# A nanobody against a helical face of a phospholipase D family protein

The site on this phospholipase D family protein from Bacteroidota is mostly polar. Serines and charged side chains spread over two helices and their neighbouring loops, with a tryptophan and a phenylalanine providing the main hydrophobic patch. A binder has to cover that patch while compensating the polar groups around it for the water they lose.

Target sequence: MKVIGTTEISFEIENILNKANKQLILVTPYIKLNPRLQARLSEAFSKVENIYIFHRQNELLAASKEWLSSFSNVRLFPIRNLHAKIYANDSHLIICSMNLYEYSQINNHEIGVILEKTKDKEAFEDALNEVSLILKTEFPDQSL

The binder is a nanobody (VHH) of 112 residues, starting from this sequence: EVQLVESGGGLVQAGGSLRLSCVASGIIIGKKPMAWYRQPPGNERDWVATIAGSIPVYADSVKGRFTVSRDNAKNTLYLQMNSLEPEDTATYYCWDINARIWGQGTLVTVSS

Modelled complex:
Amino acid sequence: MKVIGTTEISFEIENILNKANKQLILVTPYIKLNPRLQARLSEAFSKVENIYIFHRQNELLAASKEWLSSFSNVRLFPIRNLHAKIYANDSHLIICSMNLYEYSQINNHEIGVILEKTKDKEAFEDALNEVSLILKTEFPDQSL
Amino acid sequence: EVQLVESGGGLVQAGGSLRLSCVASGIIIGKKPMAWYRQPPGNERDWVATIAGSIPVYADSVKGRFTVSRDNAKNTLYLQMNSLEPEDTATYYCWDINARIWGQGTLVTVSS
């Protein structure tokens, strides 16, 4: 378990996207698509089996929703009162202050923690269980 | 059955241009996410560009030189390649992201 700052969070988000294989989980209240983010998401979406995106209800532009929904491996979940930011793949998970759209801009002071599935097993599972709880609260018949 | 057939590859001098085509059959490509990949000799396939809806997105290495587009009347995906460099030498593949189907590829060779 390692505490990380702004630059490291941005770097590790990119690693999570690039190294995802079976699963990618993106929990972020605000999604603002820009060319750099769309490029990284497009590359990840072309190879990853299952992508789960949780965003704050009513905070996603119609054009962005249409773009994300065009990918059949992407499941998009509007969640009421979402404020958490969690980025996870098959092996790593970040809990942090940074919204996804900010990862390429580095405009704010940010802090987070990165977990490894094997080294931080309990914390990793606890974080995923919290995401599963958020999912089931709004969508009781869905699971990760 | 869904099939993707690429064409338009060939030998071109550095600085030159080529237009690749990918004709789809068994599906209507419409606004669905489609991608171009390339495989340089002896290397893995690299992502080049994606178009989903009307929005194209490019790898940094090709931005400003390559343009992805489609013609729905012909059910065809295009890759316009300008200012070609020897590093662009590869077999180019189209990829239907949702159906997860590769084309057979078309070879592009850029000589110095």
């Amino acid at each position: 378990m390692k505490v990380i700052g702004t630059t490291e969070i941005s770097f590790e988000i990119e690693n999570i996207l690039n190294k995802a294989n079976k699963q990618l989980i993106l929990v972020t209240p605000y999604i603002k698509l820009n060319p750099r983010l769309q490029a990284r998401l497009s590359e990840a979406f072309s190879k990853v089996e299952n992508i789960y995106i949780f965003h704050r209800q009513n905070e996603l532009l119609a054009a962005s929703k249409e773009w994300l929904s065009s990918f059949s491996n992407v499941r998009l979940f509007p969640i009421r009162n979402l404020h958490a930011k969690i980025y996870a793949n098959d092996s790593h998970l970040i809990i942090c202050s940074m919204n996804l759209y900010e990862y390429s801009q580095i405009n704010n002071h940010e802090i987070g923690v990165i977990l490894e599935k094997t080294k931080d097993k309990e914390a990793f599972e606890d974080a995923l269980n919290e995401v599963s709880l958020i999912l089931k609260t709004e969508f009781p018949d869905q699971s990760l | 059955e869904v099939q993707l057939v690429e064409s338009g590859g060939g030998l071109v001098q550095a600085g030159g241009s080529l237009r690749l085509s990918c004709v789809a059959s068994g599906i209507i490509i419409g606004k669905k996410p489609m991608a171009w990949y390339r495989q340089p000799p002896g290397n893995e396939r690299d992502w080049v560009a994606t178009i989903a809806g009307s929005i194209p997105v490019y790898a940094d290495s090709v931005k400003g030189r390559f343009t992805v587009s489609r013609d729905n009347a012909k059910n065809t995906l295009y890759l316009q390649m300008n200012s070609l460099e020897p590093e662009d030498t590869a077999t180019y593949y189209c990829w239907d992201i949702n159906a997860r189907i590769w084309g057979q590829g078309t070879l592009v060779t850029v000589s110095s």

All structures and all shifts in binding described here come from computation, with none measured by experiment. Residues are numbered sequentially along each chain, without an antibody numbering scheme. Each mutant is compared with the parent, the best design up to that point.

In the starting model, the binder's Pro33, Ala52, Ile55 and Ile97 gather around target Trp67 and Phe71. Binder Tyr37, Trp47, Thr50, Val57, Asp60 and Trp95 line the target helix that runs from Gln38 to Lys47, and binder Asn98 hydrogen-bonds to target Ser70 and Ser72.

## A35N

The A35N mutant ranks worse than the starting design, which remains the parent. Ala35, in CDR1, has no stable contact with the target, and with asparagine there the complex cannot be modelled reliably. The replacement adds size and polarity, but there are no contacts to explain the result.

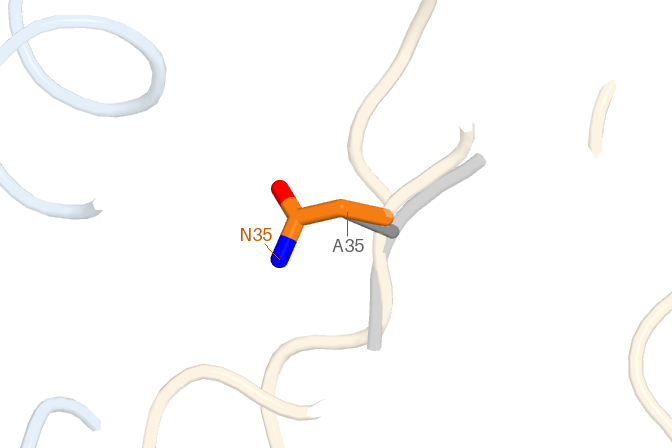
A35N, with no target residue near enough to draw; in the close-ups the old side chain is gray, the new one orange and any target residues blue. In every panel, a dashed line is a polar contact in that particular model; some don't hold up in repeat predictions, and the text doesn't count them.

## Y58W

With Y58W the design ranks better and becomes the parent. This CDR2 position only grazes target Ala39, whether it holds tyrosine or tryptophan, so the contacts do not account for the gain. The larger ring may help support the nanobody's own structure beside the interface.

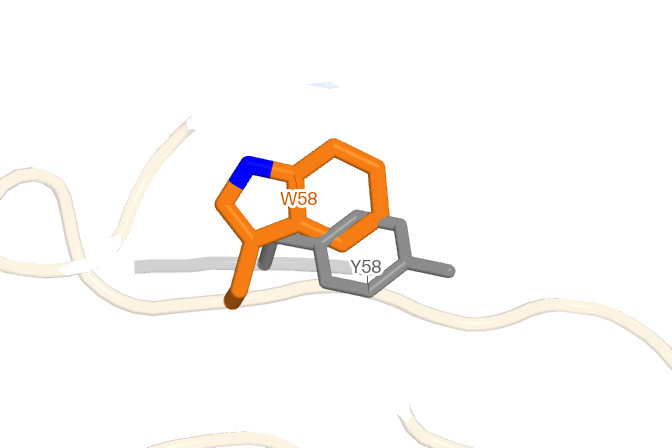
Y58W, with no target residue close enough to be shown.

## P33S

P33S ranks far worse than the parent and is dropped. Pro33 in CDR1 rests against target Ser70 and Phe71, whereas the serine mutant has no dependable binding pose. Proline offers a compact nonpolar ring and restrains the backbone. Serine does neither, and either loss could matter next to an aromatic patch.

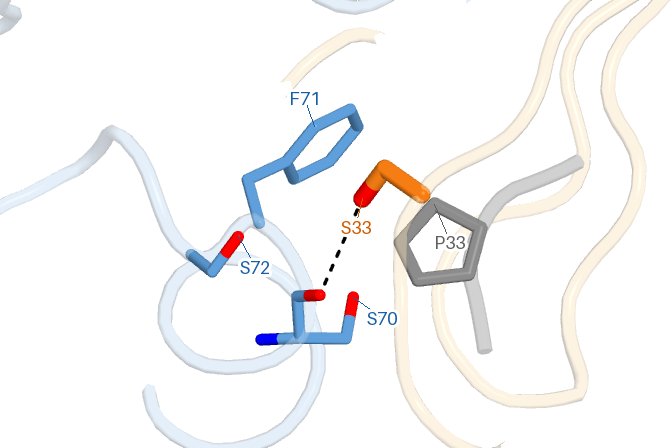
P33S beside target Ser70, Phe71 and Ser72.

## A35N in the Y58W background

Made on the parent that carries Trp58, A35N ranks better and is kept. Where alanine had no lasting contact, Asn35 lies against target Ser46. CDR3 also changes its contacts: binder Ile97 meets target Lys47, and binder Arg100 forms a salt bridge with target Glu49. In exchange, Ile97 and Asn98 leave target Phe71, and Asn98 loses its hydrogen bond to the backbone of target Ser70.

The benefit may come from this wider adjustment as much as from the asparagine's own contact. The same replacement ranks worse alongside Tyr58, so its predicted effect depends on the background, although the contacts do not show how the two positions are linked.

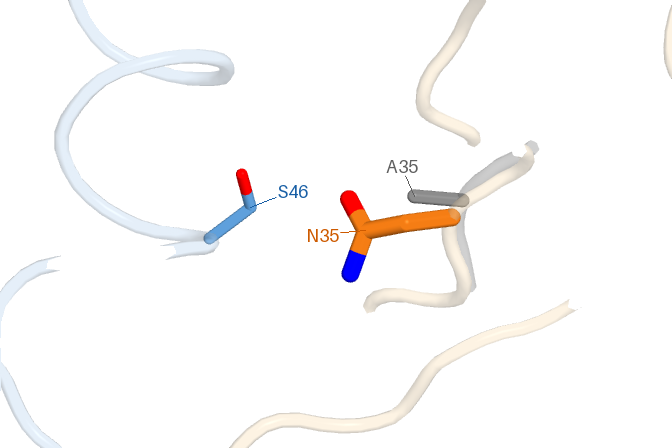
A35N in the Y58W background, next to target Ser46.

## I55S

The design ranks far worse with I55S, so Ile55 stays. This CDR2 isoleucine leans on target Trp67, and without it no convincing complex emerges. A branched hydrocarbon suits an indole ring, and the short, polar serine probably leaves that ring poorly covered.

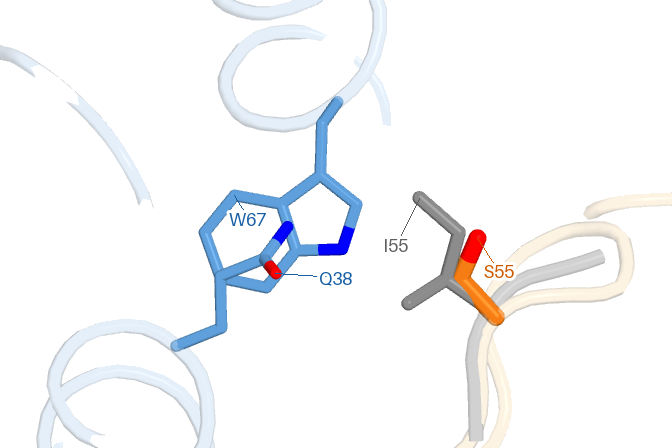
I55S laid onto the parent's pose, with target Gln38 and Trp67.

## N98L

N98L ranks worse and is not carried forward. In the parent, Asn98 of CDR3 hydrogen-bonds to target Ser72. Leucine, of similar size, still touches that serine but has no polar group to bond with it. Binder Trp47 gains a contact with target Ser42, apparently too little to make up for the lost hydrogen bond.

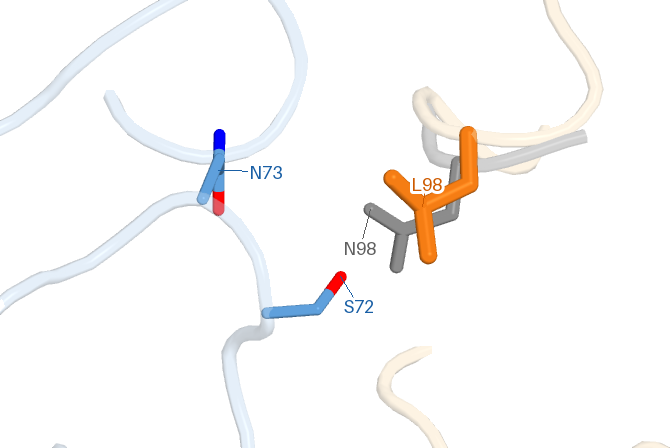
N98L with target Ser72 and Asn73.

## A52M

Methionine at position 52 gives a mutant that ranks far worse, and the parent is retained. Ala52 in CDR2 sits against target Phe71, while the A52M mutant cannot be placed on the target with confidence. If a single methyl group already reaches the ring, a long side chain probably has no room, however well its hydrophobicity suits the patch.

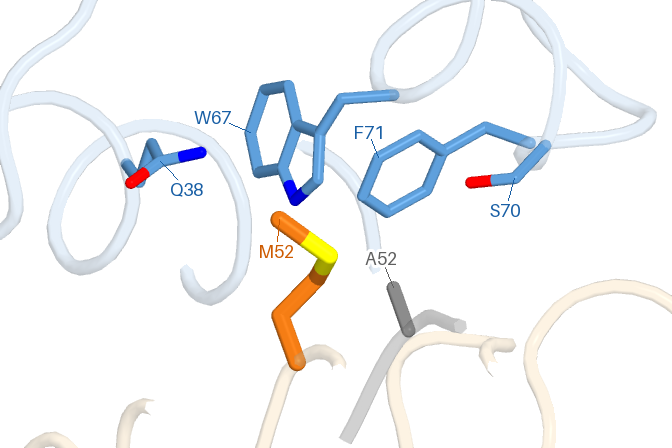
A52M among target Gln38, Trp67, Ser70 and Phe71.

## V57T

V57T ranks far better, and it joins Y58W and A35N in the parent. Val57 in CDR2 contacts target Gln38 and Ala39. Threonine keeps both contacts and adds a hydrogen bond to target Ser42, which binder Trp47 now touches as well.

The two side chains have almost the same branched shape, with a hydroxyl in place of one methyl. The likely advantage is that a target serine gets a polar partner at no cost to the existing fit.

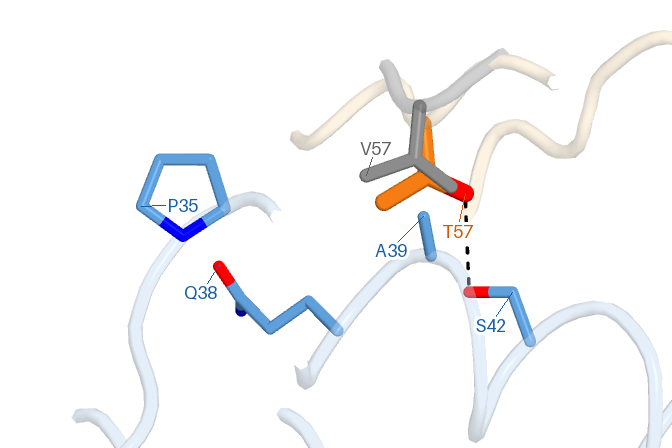
V57T with target Pro35, Gln38, Ala39 and Ser42.

## I97Y

Against this parent, I97Y ranks worse and is set aside. Ile97 in CDR3 lies across target Ser46, Lys47 and Val48. Tyrosine keeps the first two contacts, reaches target Asn73 and hydrogen-bonds to the backbone of Val48, but binder Asn35 loses its contact with Ser46. The bulkier ring may disturb the fit around that serine by more than the new bond repays.

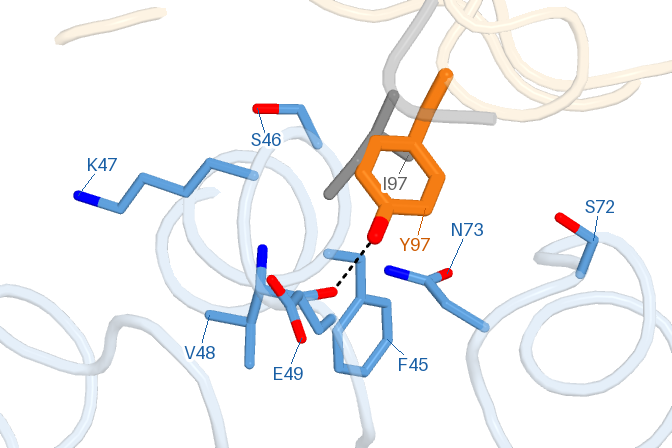
I97Y with target Phe45 to Glu49, Ser72 and Asn73.

## T57F

The T57F mutant ranks far worse, leaving threonine in place. Phenylalanine still meets target Gln38 and Ala39 and extends to Trp67, but it cannot make the hydrogen bond to Ser42. Three packing contacts also disappear: binder Tyr37 with target Ser46, binder Ala52 with target Phe71, and binder Ile55 with target Trp67. The ring seems to reach the aromatic patch by displacing residues that already fit it.

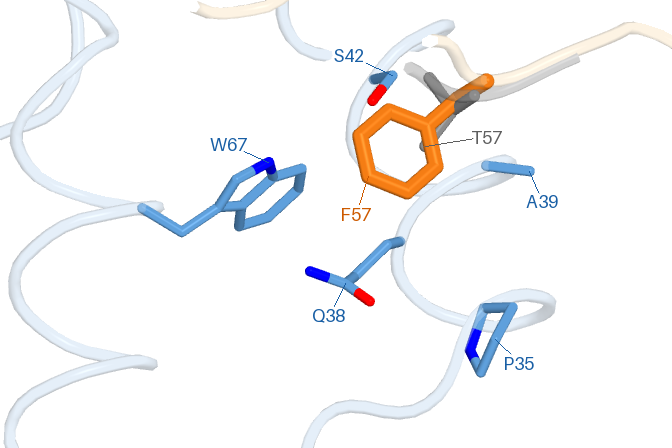
T57F with target Pro35, Gln38, Ala39, Ser42 and Trp67.

## T50D

T50D ranks far worse than the parent and is discarded. Thr50 in CDR2 is seated on target Ser42, and the aspartate mutant yields no trustworthy pose. A carboxylate here would probably be costly to remove from water, and it could also be repelled by nearby target Glu43.

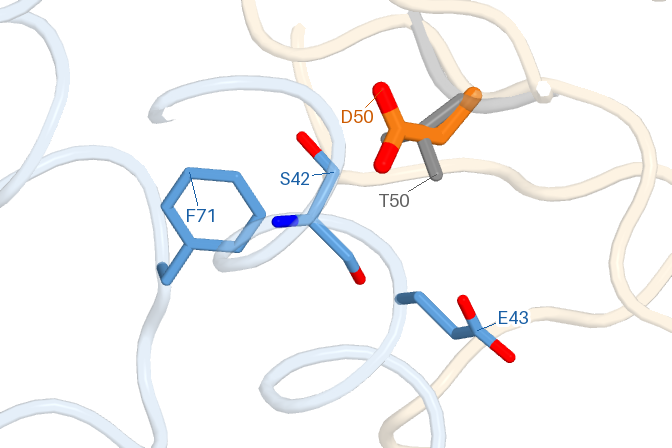
T50D superimposed on the parent's pose, with target Ser42, Glu43 and Phe71.

## A52I

With A52I the design ranks far worse, and Ala52 is kept. Alanine's contact with target Phe71 gives way to a complex with no reliable arrangement. Flexible methionine and branched isoleucine fare alike, which suggests that the limit at this position is volume.

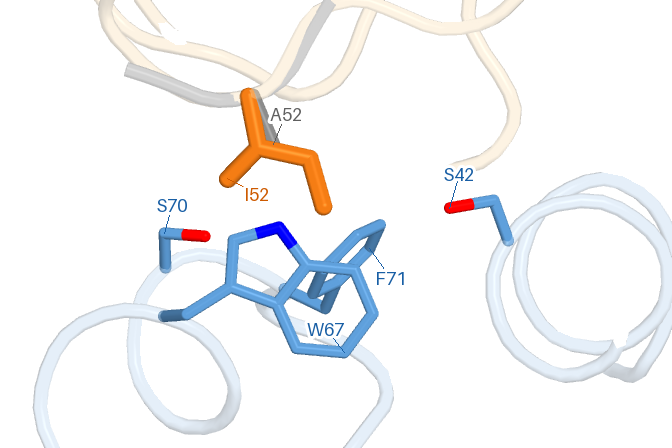
A52I placed on the parent's pose, with target Ser42, Trp67, Ser70 and Phe71.

## W95Q

The replacement W95Q ranks far worse and is not adopted. Trp95 in CDR3 hydrogen-bonds to the backbone of target Ser46, a residue that glutamine hardly reaches. Binder Tyr37 loses its own hydrogen bond to Ser46, and binder Trp47 comes away from target Ser42.

Other contacts appear. Binder Asn35 trades packing against Ser46 for a hydrogen bond, while binder Ile97 returns to target Phe71 and binder Asn98 to the backbone of target Ser70. These do not rescue the mutant. Glutamine can also donate hydrogen bonds, so the indole's value probably lies in holding its donor rigidly and bracing its neighbours.

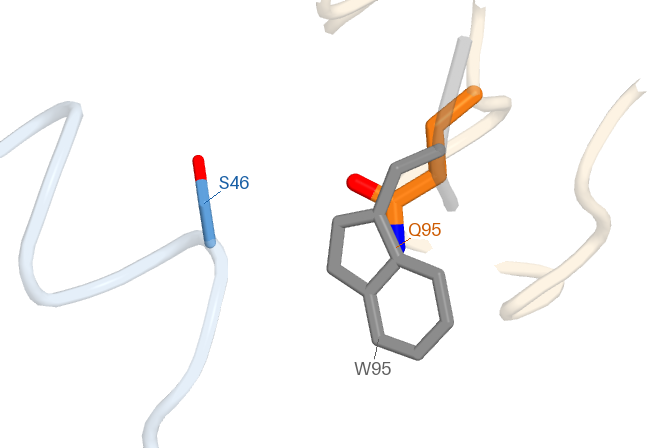
W95Q beside target Ser46.

## N35V

N35V ranks worse, so the parent keeps Asn35. Both side chains touch target Ser46, and the differences lie in CDR3. Binder Ile97 leaves target Lys47 and Val48 for Phe71, and binder Asn98 gains hydrogen bonds to the backbone of target Ser70 and Ser72. This resembles the starting arrangement with alanine. In this background, asparagine may favor a better placement of CDR3, even though that loop then makes fewer hydrogen bonds.

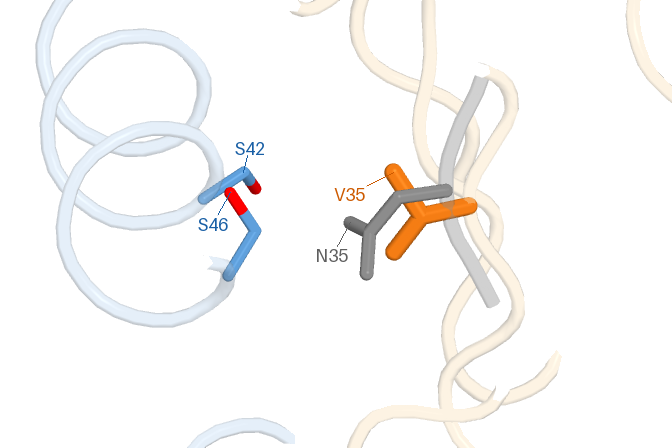
N35V with target Ser42 and Ser46.

## P33Y

Compared with the parent, P33Y ranks worse and is left behind. Proline contacts target Ser70 and Phe71. Tyrosine keeps Phe71, gives up Ser70, and extends to target Ser72 and Asn73, hydrogen-bonding to the latter. Its ring may supply some of the nonpolar surface that serine lacks, but both replacements fall short, which points to proline's compact shape or its backbone restraint.

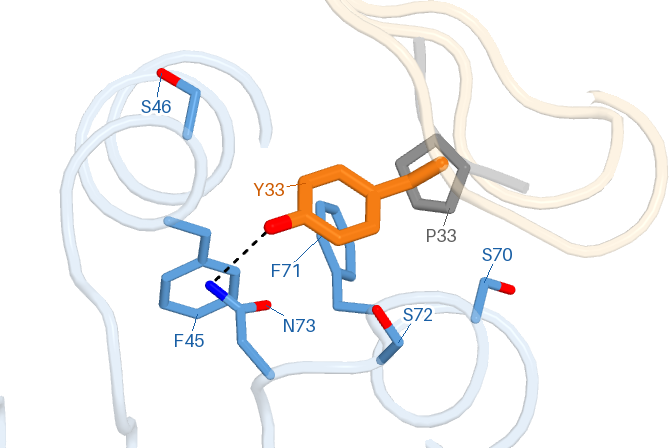
P33Y with target Phe45, Ser46 and Ser70 to Asn73.

## T50F

T50F ranks far worse, and the parent is unchanged. Threonine fits against target Ser42, whereas the phenylalanine mutant has no credible bound model. The ring is probably too large for the space. Taken with T50D, this suggests that position 50 needs a small, uncharged side chain.

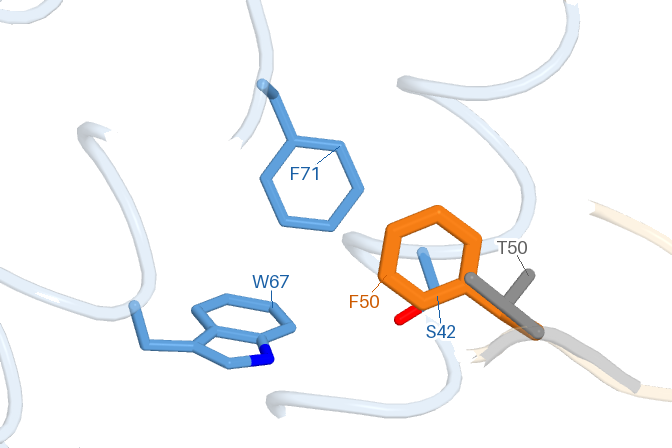
T50F overlaid on the parent's pose, with target Ser42, Trp67 and Phe71.

## A35N+V57T+Y58W

The best design overall is A35N+V57T+Y58W. It ranks far better than the starting nanobody, and its interface is predicted with confidence.

Final sequence: EVQLVESGGGLVQAGGSLRLSCVASGIIIGKKPMNWYRQPPGNERDWVATIAGSIPTWADSVKGRFTVSRDNAKNTLYLQMNSLEPEDTATYYCWDINARIWGQGTLVTVSS

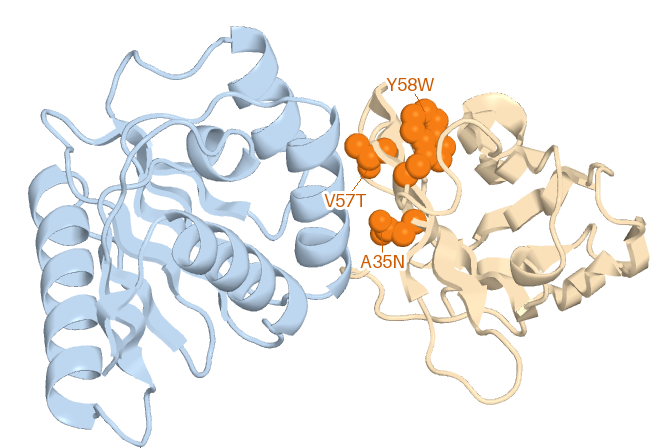
The whole final complex, with the target pale blue, the binder pale orange and the side chains of A35N+V57T+Y58W as orange spheres.

## What this target wants from a binder

The predictions favor well-placed polar partners for the target's serines. Binder Thr57 bonds to target Ser42, binder Tyr37 and Trp95 to target Ser46, and binder Asn98 to target Ser72. Replacements that remove these bonds at positions 57, 95 and 98 all lower the ranking. Salt bridges from binder Asp60 to target Arg40 and from binder Arg100 to target Glu49 complete the modelled polar network, and binder Trp47 covers the helix around Ser42. Those three positions and Tyr37 are untested by replacement.

Over target Trp67 and Phe71, the favored binder residues are nonpolar and closely sized: proline at 33, alanine at 52 and isoleucine at 55. Near target Ser46, isoleucine is preferred to tyrosine at binder position 97, and asparagine is preferred at 35 once Trp58 is present. Trp58 itself helps for reasons the contacts do not reveal.

The predictions disfavor extra bulk at binder positions 50, 52 and 57, a negative charge at 50, and serine at 33 or 55. They also caution against judging a replacement by its new hydrogen bonds alone. On this surface, an added bond is most promising when it leaves the surrounding packing intact.